# A nanobody against a KTSC domain-containing protein

The target was a KTSC domain-containing protein from the Rhizobium/Agrobacterium group, possibly a single domain of it, and the binder was a 120-residue nanobody.

Target sequence: MVASDAGENRRLELKPLKSTLIEAIAYDRDSRRLTVYFMDGHVGQFLHVPEGVVLGLELAASPGSFYVSEIRDKYERA

Starting nanobody: QVQLQESGGGLVQAGGSLRLSCAASGSLGSNNVMGWYRQAPGKEREFVAGINSGGRTKYADSVKGRFTISRDNDTVYLQMNSLKPEDTAVYYCAAFLLWLRAGEGGADYWGQGTQVTVSS

In silico complex, binder last:
């Protein structure tokens, strides 16, 4: 667990969202992996998520609604 | 197929302003995000600003208060004020379609880039 893992972790910024469903997200652009931290304590990881979808989530008026419509059932889970 | 064309780049002195434009060659539909990214020589491409179909915006910390993103349908603009030499980069327009008919993830489109050079 050395340079590559540490370098990848340095790119993952925890981004809080204003949502009753989602507490925060973290996105790794190189692996295209999205981690969603839910308000109830669950954690979801989604594979092959395009950068634009993550930007859309951050821009959404309701991140919870965006997640349900654009992410939850559209991307493979890890 | 959508093509994006940037314009408005150039050479400007520090403290000056530029306005970038990016027009899509076709319709992006109703559910998309447009944005600006930049890449300086030897550095990774970085996010600058984004705007969704509803007009909500997001900015990189390094440009907040100086840059303003806006859009008119499928044309996006970036007003860049109080420019600094560290803003020197190739600026790329991007459009991300969030919903496709086939149920796949969104399609990404990128422009060819426009050079912005800020001299001190």
């Amino acid at each position: 667990m050395v340079a590559s893992d540490a370098g990848e972790n340095r790119r993952l910024e925890l981004k809080p969202l204003k949502s009753t469903l989602i507490e925060a997200i973290a996105y790794d652009r190189d692996s295209r992996r999205l981690t969603v931290y839910f308000m109830d304590g669950h954690v979801g990881q989604f594979l092959h998520v395009p950068e634009g979808v993550v930007l859309g989530l951050e821009l959404a008026a309701s991140p919870g609604s965006f997640y349900v419509s654009e992410i939850r059932d559209k991307y493979e889970r890890a | 197929q959508v093509q994006l064309q940037e314009s408005g780049g150039g050479l400007v002195q520090a403290g000056g302003s530029l306005r970038l434009s990016c027009a899509a060659s076709g319709s992006l539909g109703s559910n998309n995000v447009m944005g600006w990214y930049r890449q300086a020589p030897g550095k990774e491409r970085e996010f600058v600003a984004g705007i969704n179909s509803g007009g909500r915006t997001k900015y990189a910390d390094s440009v907040k208060g100086r840059f303003t993103i806006s859009r008119d349908n499928d044309t996006v603009y970036l007003q860049m004020n109080s420019l600094k030499p560290e803003d020197t980069a190739v600026y790329y327009c991007a459009a991300f379609l969030l919903w496709l008919r086939a149920g796949e993830g969104g399609a990404d489109y990128w422009g060819q880039g426009t050079q912005v050079t800020v001299s001190s």

The site centered on a target helix bearing Glu51, Gly52, Val53, Leu55, Glu58 and Leu59. Around it lay helical Phe66 and Glu70, Arg32 on a strand, and loop residues including Arg29, Lys74 and Tyr75. The nanobody met this surface with its framework and its three binding loops, CDR1 to CDR3. Numbering runs sequentially along each chain, not by an antibody scheme.

All structures and binding effects were computed, with no nanobody ever made or assayed. Each variant was built from the best design so far and compared with it.

## The central helix and its flanks

The first variant changed the nanobody's Arg56 to Asn in CDR2, and Phe96 to Leu and Leu98 to Arg in CDR3. Arg56 had hydrogen-bonded to the backbone of the target's Leu59 and rested on Ala60 and Ala61. Phe96 had covered Gly52 and Leu55, while Leu98 lay against Val53 and Phe66. The combination was predicted to weaken binding greatly, and no reliable complex emerged. Placing a charge against nonpolar Val53 and Phe66 was one plausible cause.

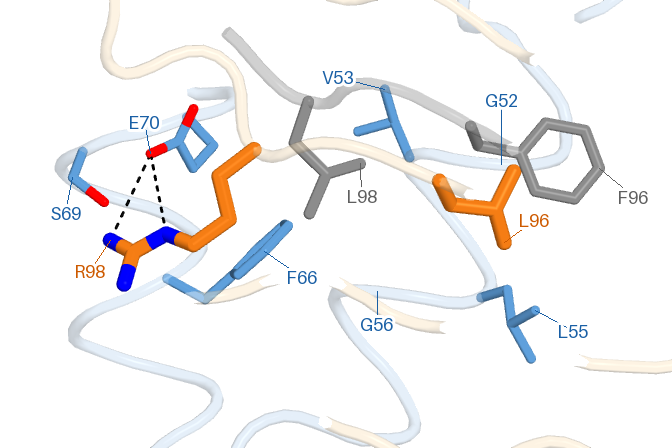
Leu98 to Arg and Phe96 to Leu near the target's Gly52, Val53, Leu55 and Phe66, with old side chains gray, new ones orange and target residues blue. Dashes in these pictures mark polar contacts in a single prediction; only those that persist from model to model count as bonds in the text.

The next variant changed Arg56 to Lys and its neighbor Thr57, which grazed the target's Leu59, to Ser. Predicted binding weakened. Lys56 lay against Leu59 but lacked arginine's backbone hydrogen bond and alanine contacts, and the nanobody's Asn31 lost its hydrogen bond to Glu70, although new contacts formed elsewhere. Ser57 behaved like threonine, so arginine's flat, hydrogen-bonding tip may have mattered beyond its charge.

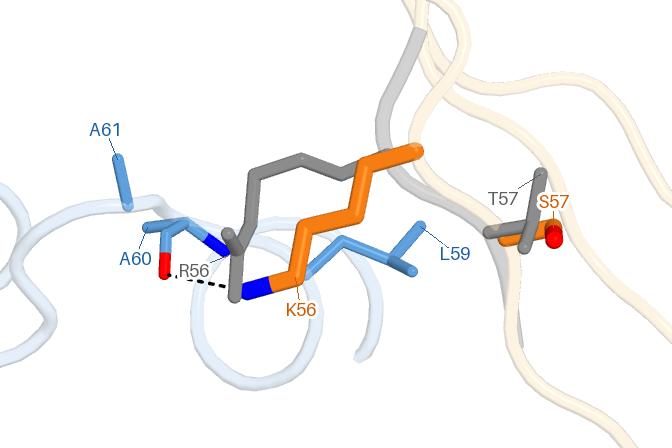
Arg56 to Lys and Thr57 to Ser beside the target's Leu59, Ala60 and Ala61.

In CDR3, Trp99 was mutated to Phe, Ala102 to Gly and Gly105 to Gln. Trp99 had brushed the target's Glu70 and Lys74, Gly105 had brushed Tyr75, and Ala102 had no lasting contact. These mutations were predicted to strengthen binding and were carried forward. Phe99 stayed as peripheral as tryptophan, and neither Gly102 nor Gln105 held on to the target, so the contacts did not explain the gain.

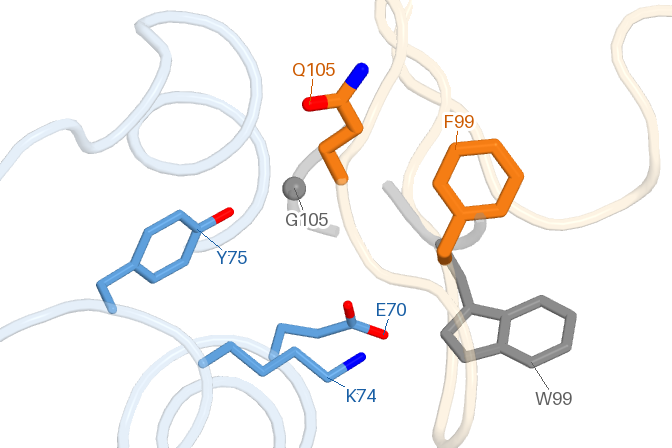
Trp99 to Phe and Gly105 to Gln near the target's Glu70, Lys74 and Tyr75.

Ser53 to Ile and Gly54 to Ala, at CDR2 positions with no stable target contact, accompanied Phe96 to His over the target's Gly52 and Leu55. Modelled binding strengthened, making this the best design so far. His96 touched only Gly52, Ile53 and Ala54 remained unengaged, and framework Tyr37 left Glu51. However, the nanobody's Glu104 now leaned on Lys74, while Gln105 hydrogen-bonded to the Lys74 backbone and lay against Tyr75. A better-seated CDR3 may have been responsible, though no single mutation could be credited.

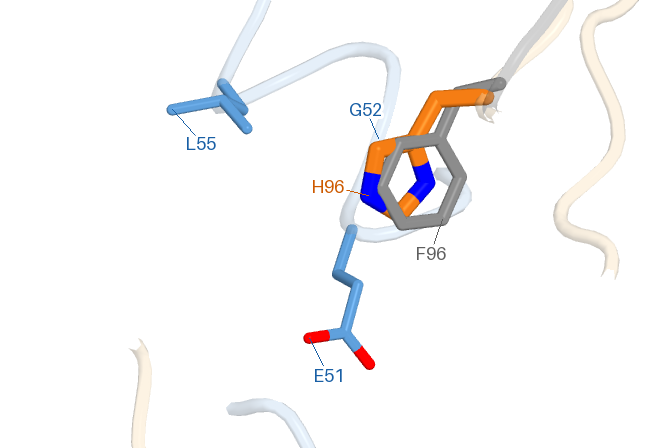
Phe96 to His beside the target's Glu51, Gly52 and Leu55.

## The charged rim and the Tyr75 loop

One variant combined Lys58 to His, Leu98 to Lys and Asp108 to Asn. Lys58 had formed a salt bridge with the target's Glu58, close to like-charged Lys15, and Leu98 had covered Val53 and Phe66. Asp108 had paired with Arg32 and hydrogen-bonded to the backbone of Glu51 and Gly52, despite Glu51's own negative charge. A large weakening of binding was predicted, without a dependable docking arrangement. Disrupted charge pairs and another cation on the nonpolar patch could each have contributed.

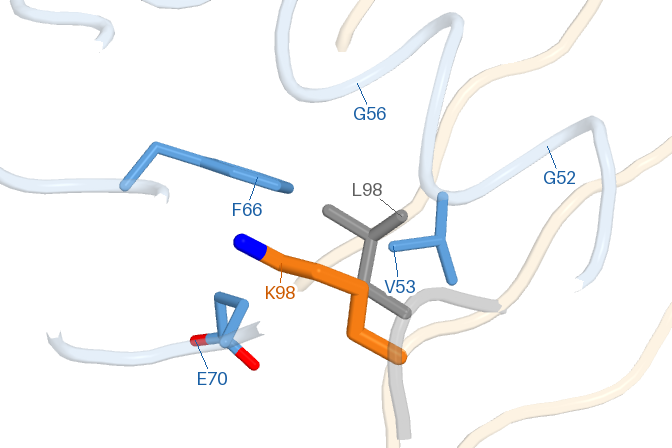
Leu98 to Lys, overlaid on the earlier design's pose, near the target's Val53, Phe66 and Glu70.

Ile51 to Phe, His96 to Val and Gly106 to Ile came next. The nanobody's Ile51 had skimmed Leu59, His96 had sat on Gly52, and Gly106 had used its backbone to hydrogen-bond with Tyr75. Binding was predicted to weaken sharply, and the nanobody could not be placed with confidence. Glycine permits close approach and unusual backbone angles, either of which branched isoleucine might have prevented.

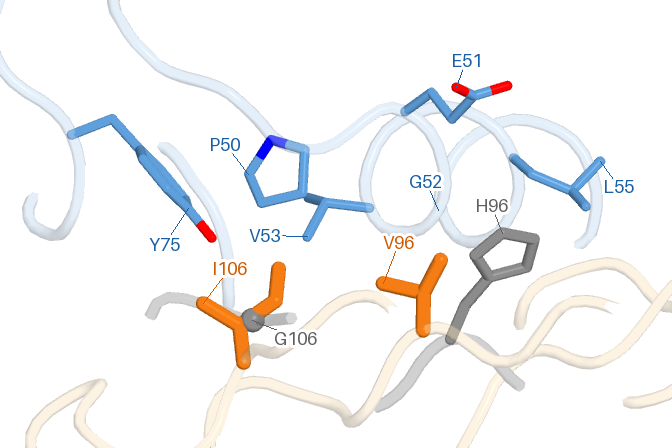
Gly106 to Ile and His96 to Val, overlaid on the earlier design's pose, near the target's Pro50, Gly52, Val53 and Tyr75.

Another variant changed Ile51 to Leu, Arg56 to Gly and Asp108 to Asn. The first had only skimmed the target's Leu59, whereas Arg56 had held its backbone and Asp108 had paired with Arg32. Predicted binding became much weaker, again leaving the complex uncertain. Glycine had no side chain to offer and asparagine no charge, so both ends of the helix probably lost support.

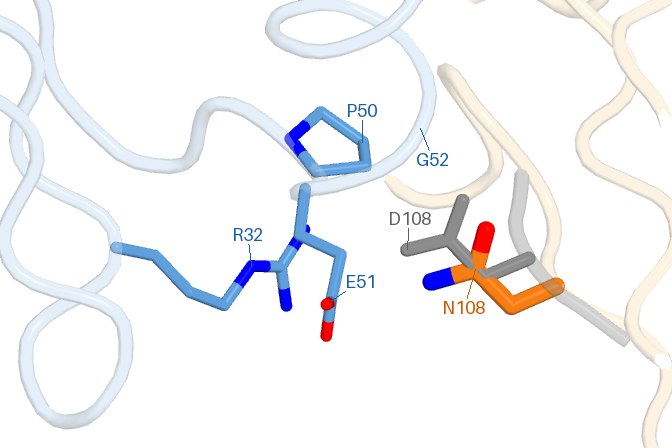
Asp108 to Asn near the target's Arg32, Pro50, Glu51 and Gly52.

Val33 to Ile, Gly50 to Ser and Gly106 to Glu were tried together. Val33 of CDR1 had rested on the target's Leu55 and Leu59, Gly50 had grazed both, and Gly106 had bonded to Tyr75. The variant was predicted to weaken binding substantially. Ser50 remained marginal, Ile33 also reached Gly56, and Glu106 touched Pro50 and Val53, paired with Lys74 and hydrogen-bonded to Tyr75. Yet Asn31 lost Glu70, and framework Glu44 and Arg45 lost their salt bridges to Arg29 and Glu51. The added bulk may have shifted the nanobody away from its existing partners.

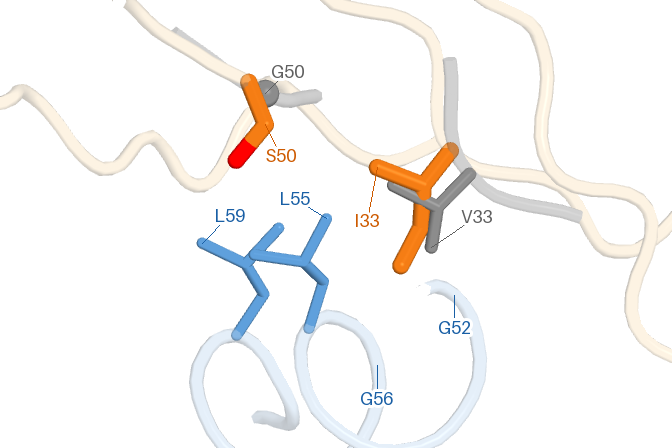
Val33 to Ile and Gly50 to Ser beside the target's Leu55, Gly56 and Leu59.

Within CDR3, Phe99 was changed to Leu, Glu104 to Phe and Asp108 to Ser. Phe99 had grazed the target's Glu70, Glu104 had held Lys74 through packing and a backbone hydrogen bond, and Asp108 had linked Arg32 with the helix. Computed binding weakened markedly. Leu99 settled against Glu70, but Phe104 and Ser108 were disengaged, and framework Trp110 left Glu51. Serine was probably too short, as well as uncharged, to replace aspartate.

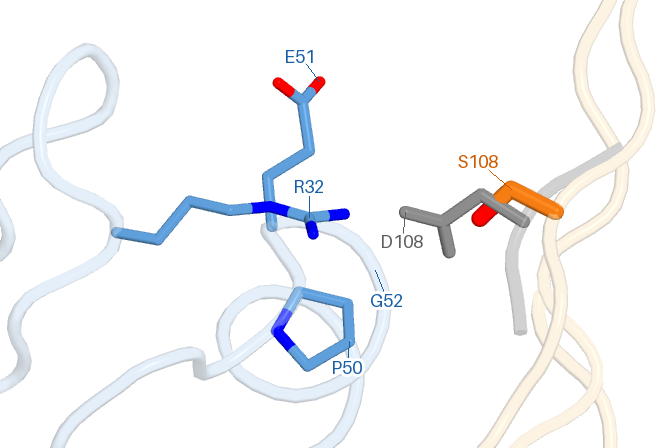
Asp108 to Ser near the target's Arg32, Glu51 and Gly52.

The following variant changed Asn31 to Asp, Gly106 to Arg and Asp108 to Thr, at positions that had bonded to the target's Glu70, Tyr75 and Arg32, respectively. The prediction was a steep weakening of binding. Arg106 reached Val53, paired with Glu70 and hydrogen-bonded to Tyr75, but Asp31 and Thr108 had no stable partners. Glu104's packing and Gln105's contacts also disappeared. Asp31 was probably repelled by Glu70, and arginine's new bonds apparently could not offset the losses.

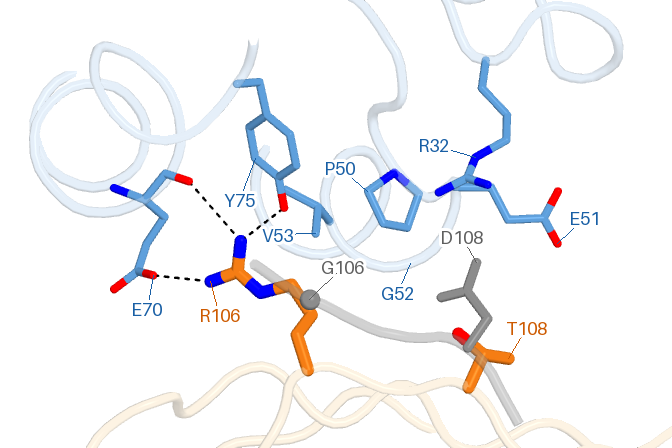
Gly106 to Arg and Asp108 to Thr among the target's Arg32, Val53, Glu70 and Tyr75.

Asn52 to Arg was combined with Gly106 to Ser and Asp108 to Tyr. Asn52 had nestled against the target's Leu59 and hydrogen-bonded to its backbone, while the other two had held Tyr75 and Arg32. Together they were predicted to weaken binding severely, and no trustworthy complex was obtained. Arginine and tyrosine were likely too large for places that compact polar residues had filled.

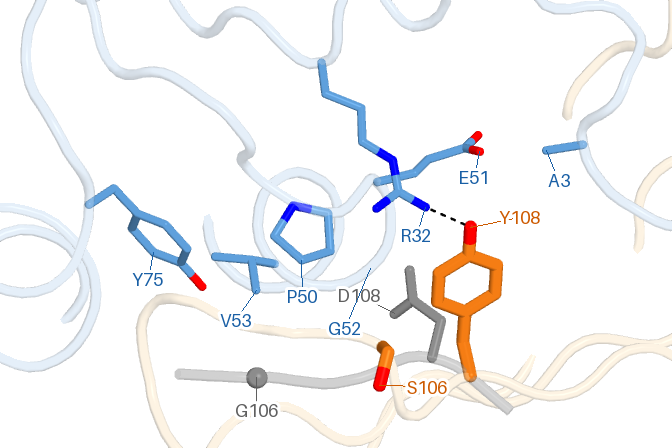
Asp108 to Tyr and Gly106 to Ser near the target's Arg32, Glu51, Gly52 and Tyr75.

## The helix face and the edge of CDR3

His96 to Phe, over the target's Gly52, restored the starting residue and was paired with Gly106 to Ala at the Tyr75 contact. This was predicted to weaken binding. Phe96 regained Leu55 and Tyr37 regained Glu51, but Ala106 only brushed Val53 and Tyr75. The contacts that Glu104 and Gln105 had gained alongside His96 vanished, suggesting that histidine, glycine or both helped seat that stretch of CDR3.

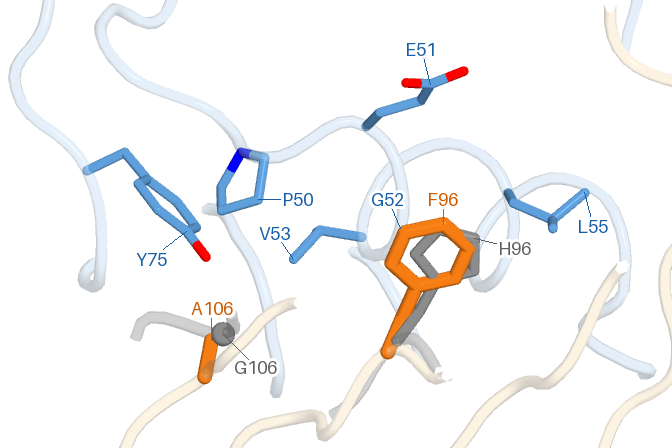
His96 to Phe and Gly106 to Ala near the target's Gly52, Val53, Leu55 and Tyr75.

Gly50 to Tyr, where the nanobody had skimmed Leu55 and Leu59, came with His96 to Ser above Gly52. Expected binding was far weaker, with no well-defined docking position. Tyrosine may have collided with the helix, while serine would have left Gly52 poorly covered.

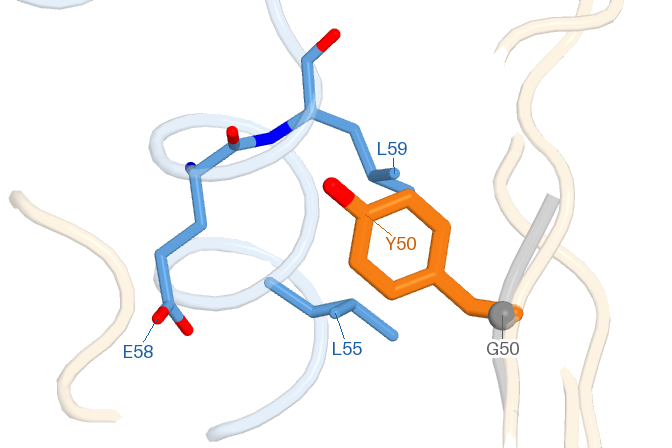
Gly50 to Tyr, overlaid on the earlier design's pose, beside the target's Leu55, Glu58 and Leu59.

Asn52 to Phe, His96 to Leu and Glu104 to Asp altered the residues touching the target's Leu59, Gly52 and Lys74, respectively. Binding was predicted to weaken greatly, and the complex was too uncertain to interpret. Phenylalanine lacked asparagine's hydrogen-bonding amide, and leucine may have fitted over Gly52 less well than a flat ring.

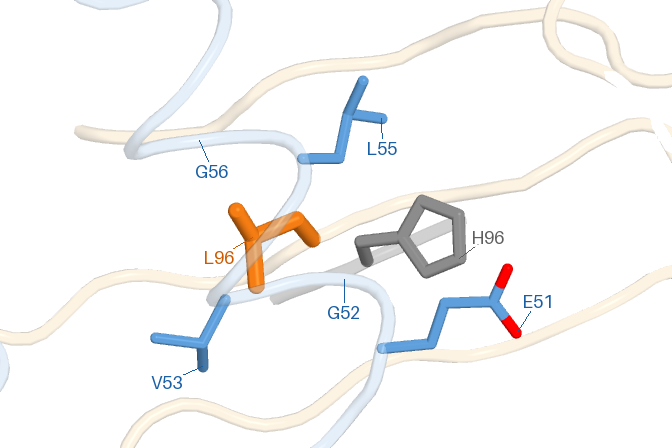
His96 to Leu near the target's Gly52, Val53 and Leu55.

Val33 to Ile returned with Gln105 to Asn and Gly106 to Ala. Val33 had covered the target's Leu55 and Leu59, Gln105 had held Lys74 and Tyr75, and Gly106 had bonded to Tyr75. A pronounced weakening of binding was predicted. Ile33 again reached Gly56, but Asn105 made no lasting contact and Ala106 only grazing ones. Asn31 lost Glu70, Glu104 stopped packing against Lys74, and Asp108 lost its salt bridge to Arg32. Even small size changes seemed enough to unsettle the fit.

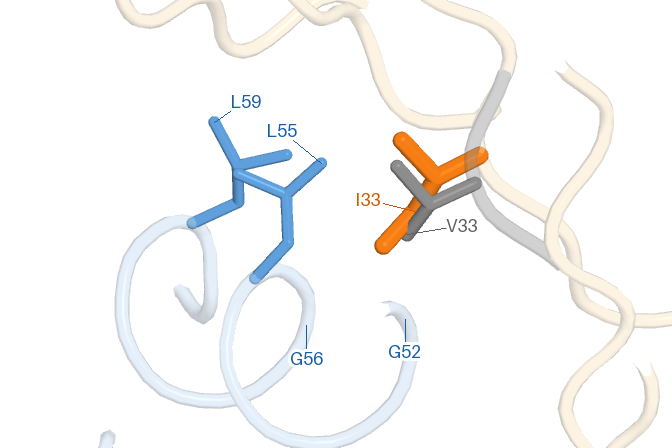
Val33 to Ile beside the target's Leu55, Gly56 and Leu59.

Phe99 to Asn, where the ring had grazed the target's Glu70, was paired with Arg101 to Pro, which replaced a residue with no stable contact. The pair was predicted to strengthen binding and was kept. Asn99 merely brushed Lys74, and Pro101 stayed unengaged. The contacts offered no explanation, though proline may have stiffened CDR3 and asparagine may have suited its polar surroundings.

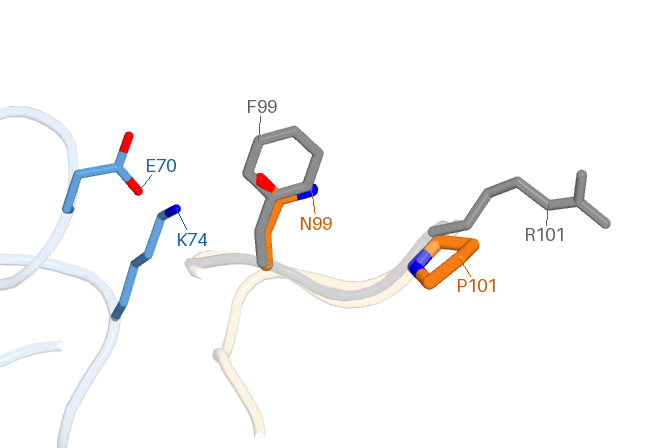
Phe99 to Asn and Arg101 to Pro near the target's Glu70 and Lys74.

## The interface as a whole

That variant was the best overall, with a confidently modelled interface and predicted binding far stronger than at the start. It carried Ser53 to Ile, Gly54 to Ala, Phe96 to His, Trp99 to Asn, Arg101 to Pro, Ala102 to Gly and Gly105 to Gln.

Final nanobody: QVQLQESGGGLVQAGGSLRLSCAASGSLGSNNVMGWYRQAPGKEREFVAGINIAGRTKYADSVKGRFTISRDNDTVYLQMNSLKPEDTAVYYCAAHLLNLPGGEQGADYWGQGTQVTVSS

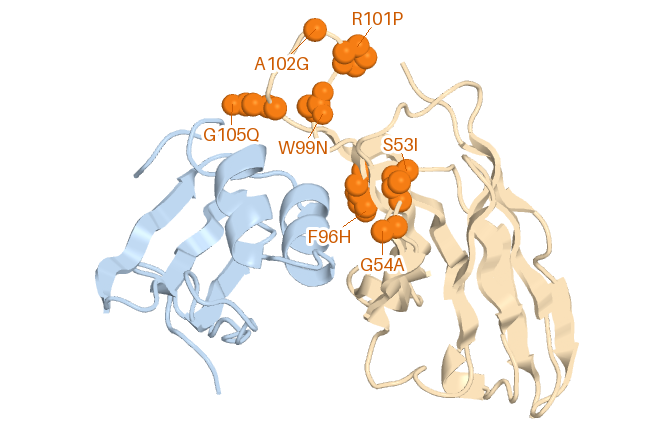
The final complex, with the target pale blue, the nanobody pale orange and side chains that differ from the start as orange spheres.

Because mutations always came in groups, individual preferences remained inferences. The predictions favored nonpolar cover for the target's helix: nanobody Val33 and Phe47 against Leu55, Leu98 against Val53 and Phe66, and a flat His96 over Gly52. Around that core they favored Asn52 and Arg56 at the Leu59 backbone, Asn31 at Glu70, and complementary charges from Glu44, Lys58 and Asp108 toward the target's Arg29, Glu58 and Arg32. Glu104, Gln105 and Gly106 held the Lys74 and Tyr75 loop, while positions 53, 54, 99, 101 and 102 tolerated change.

The predictions disfavored variants with a positive charge at nanobody position 98, extra bulk at 33, 50 or 52, any tested side chain at 106, or a replacement for Arg56 or Asp108, even when they offered new contacts.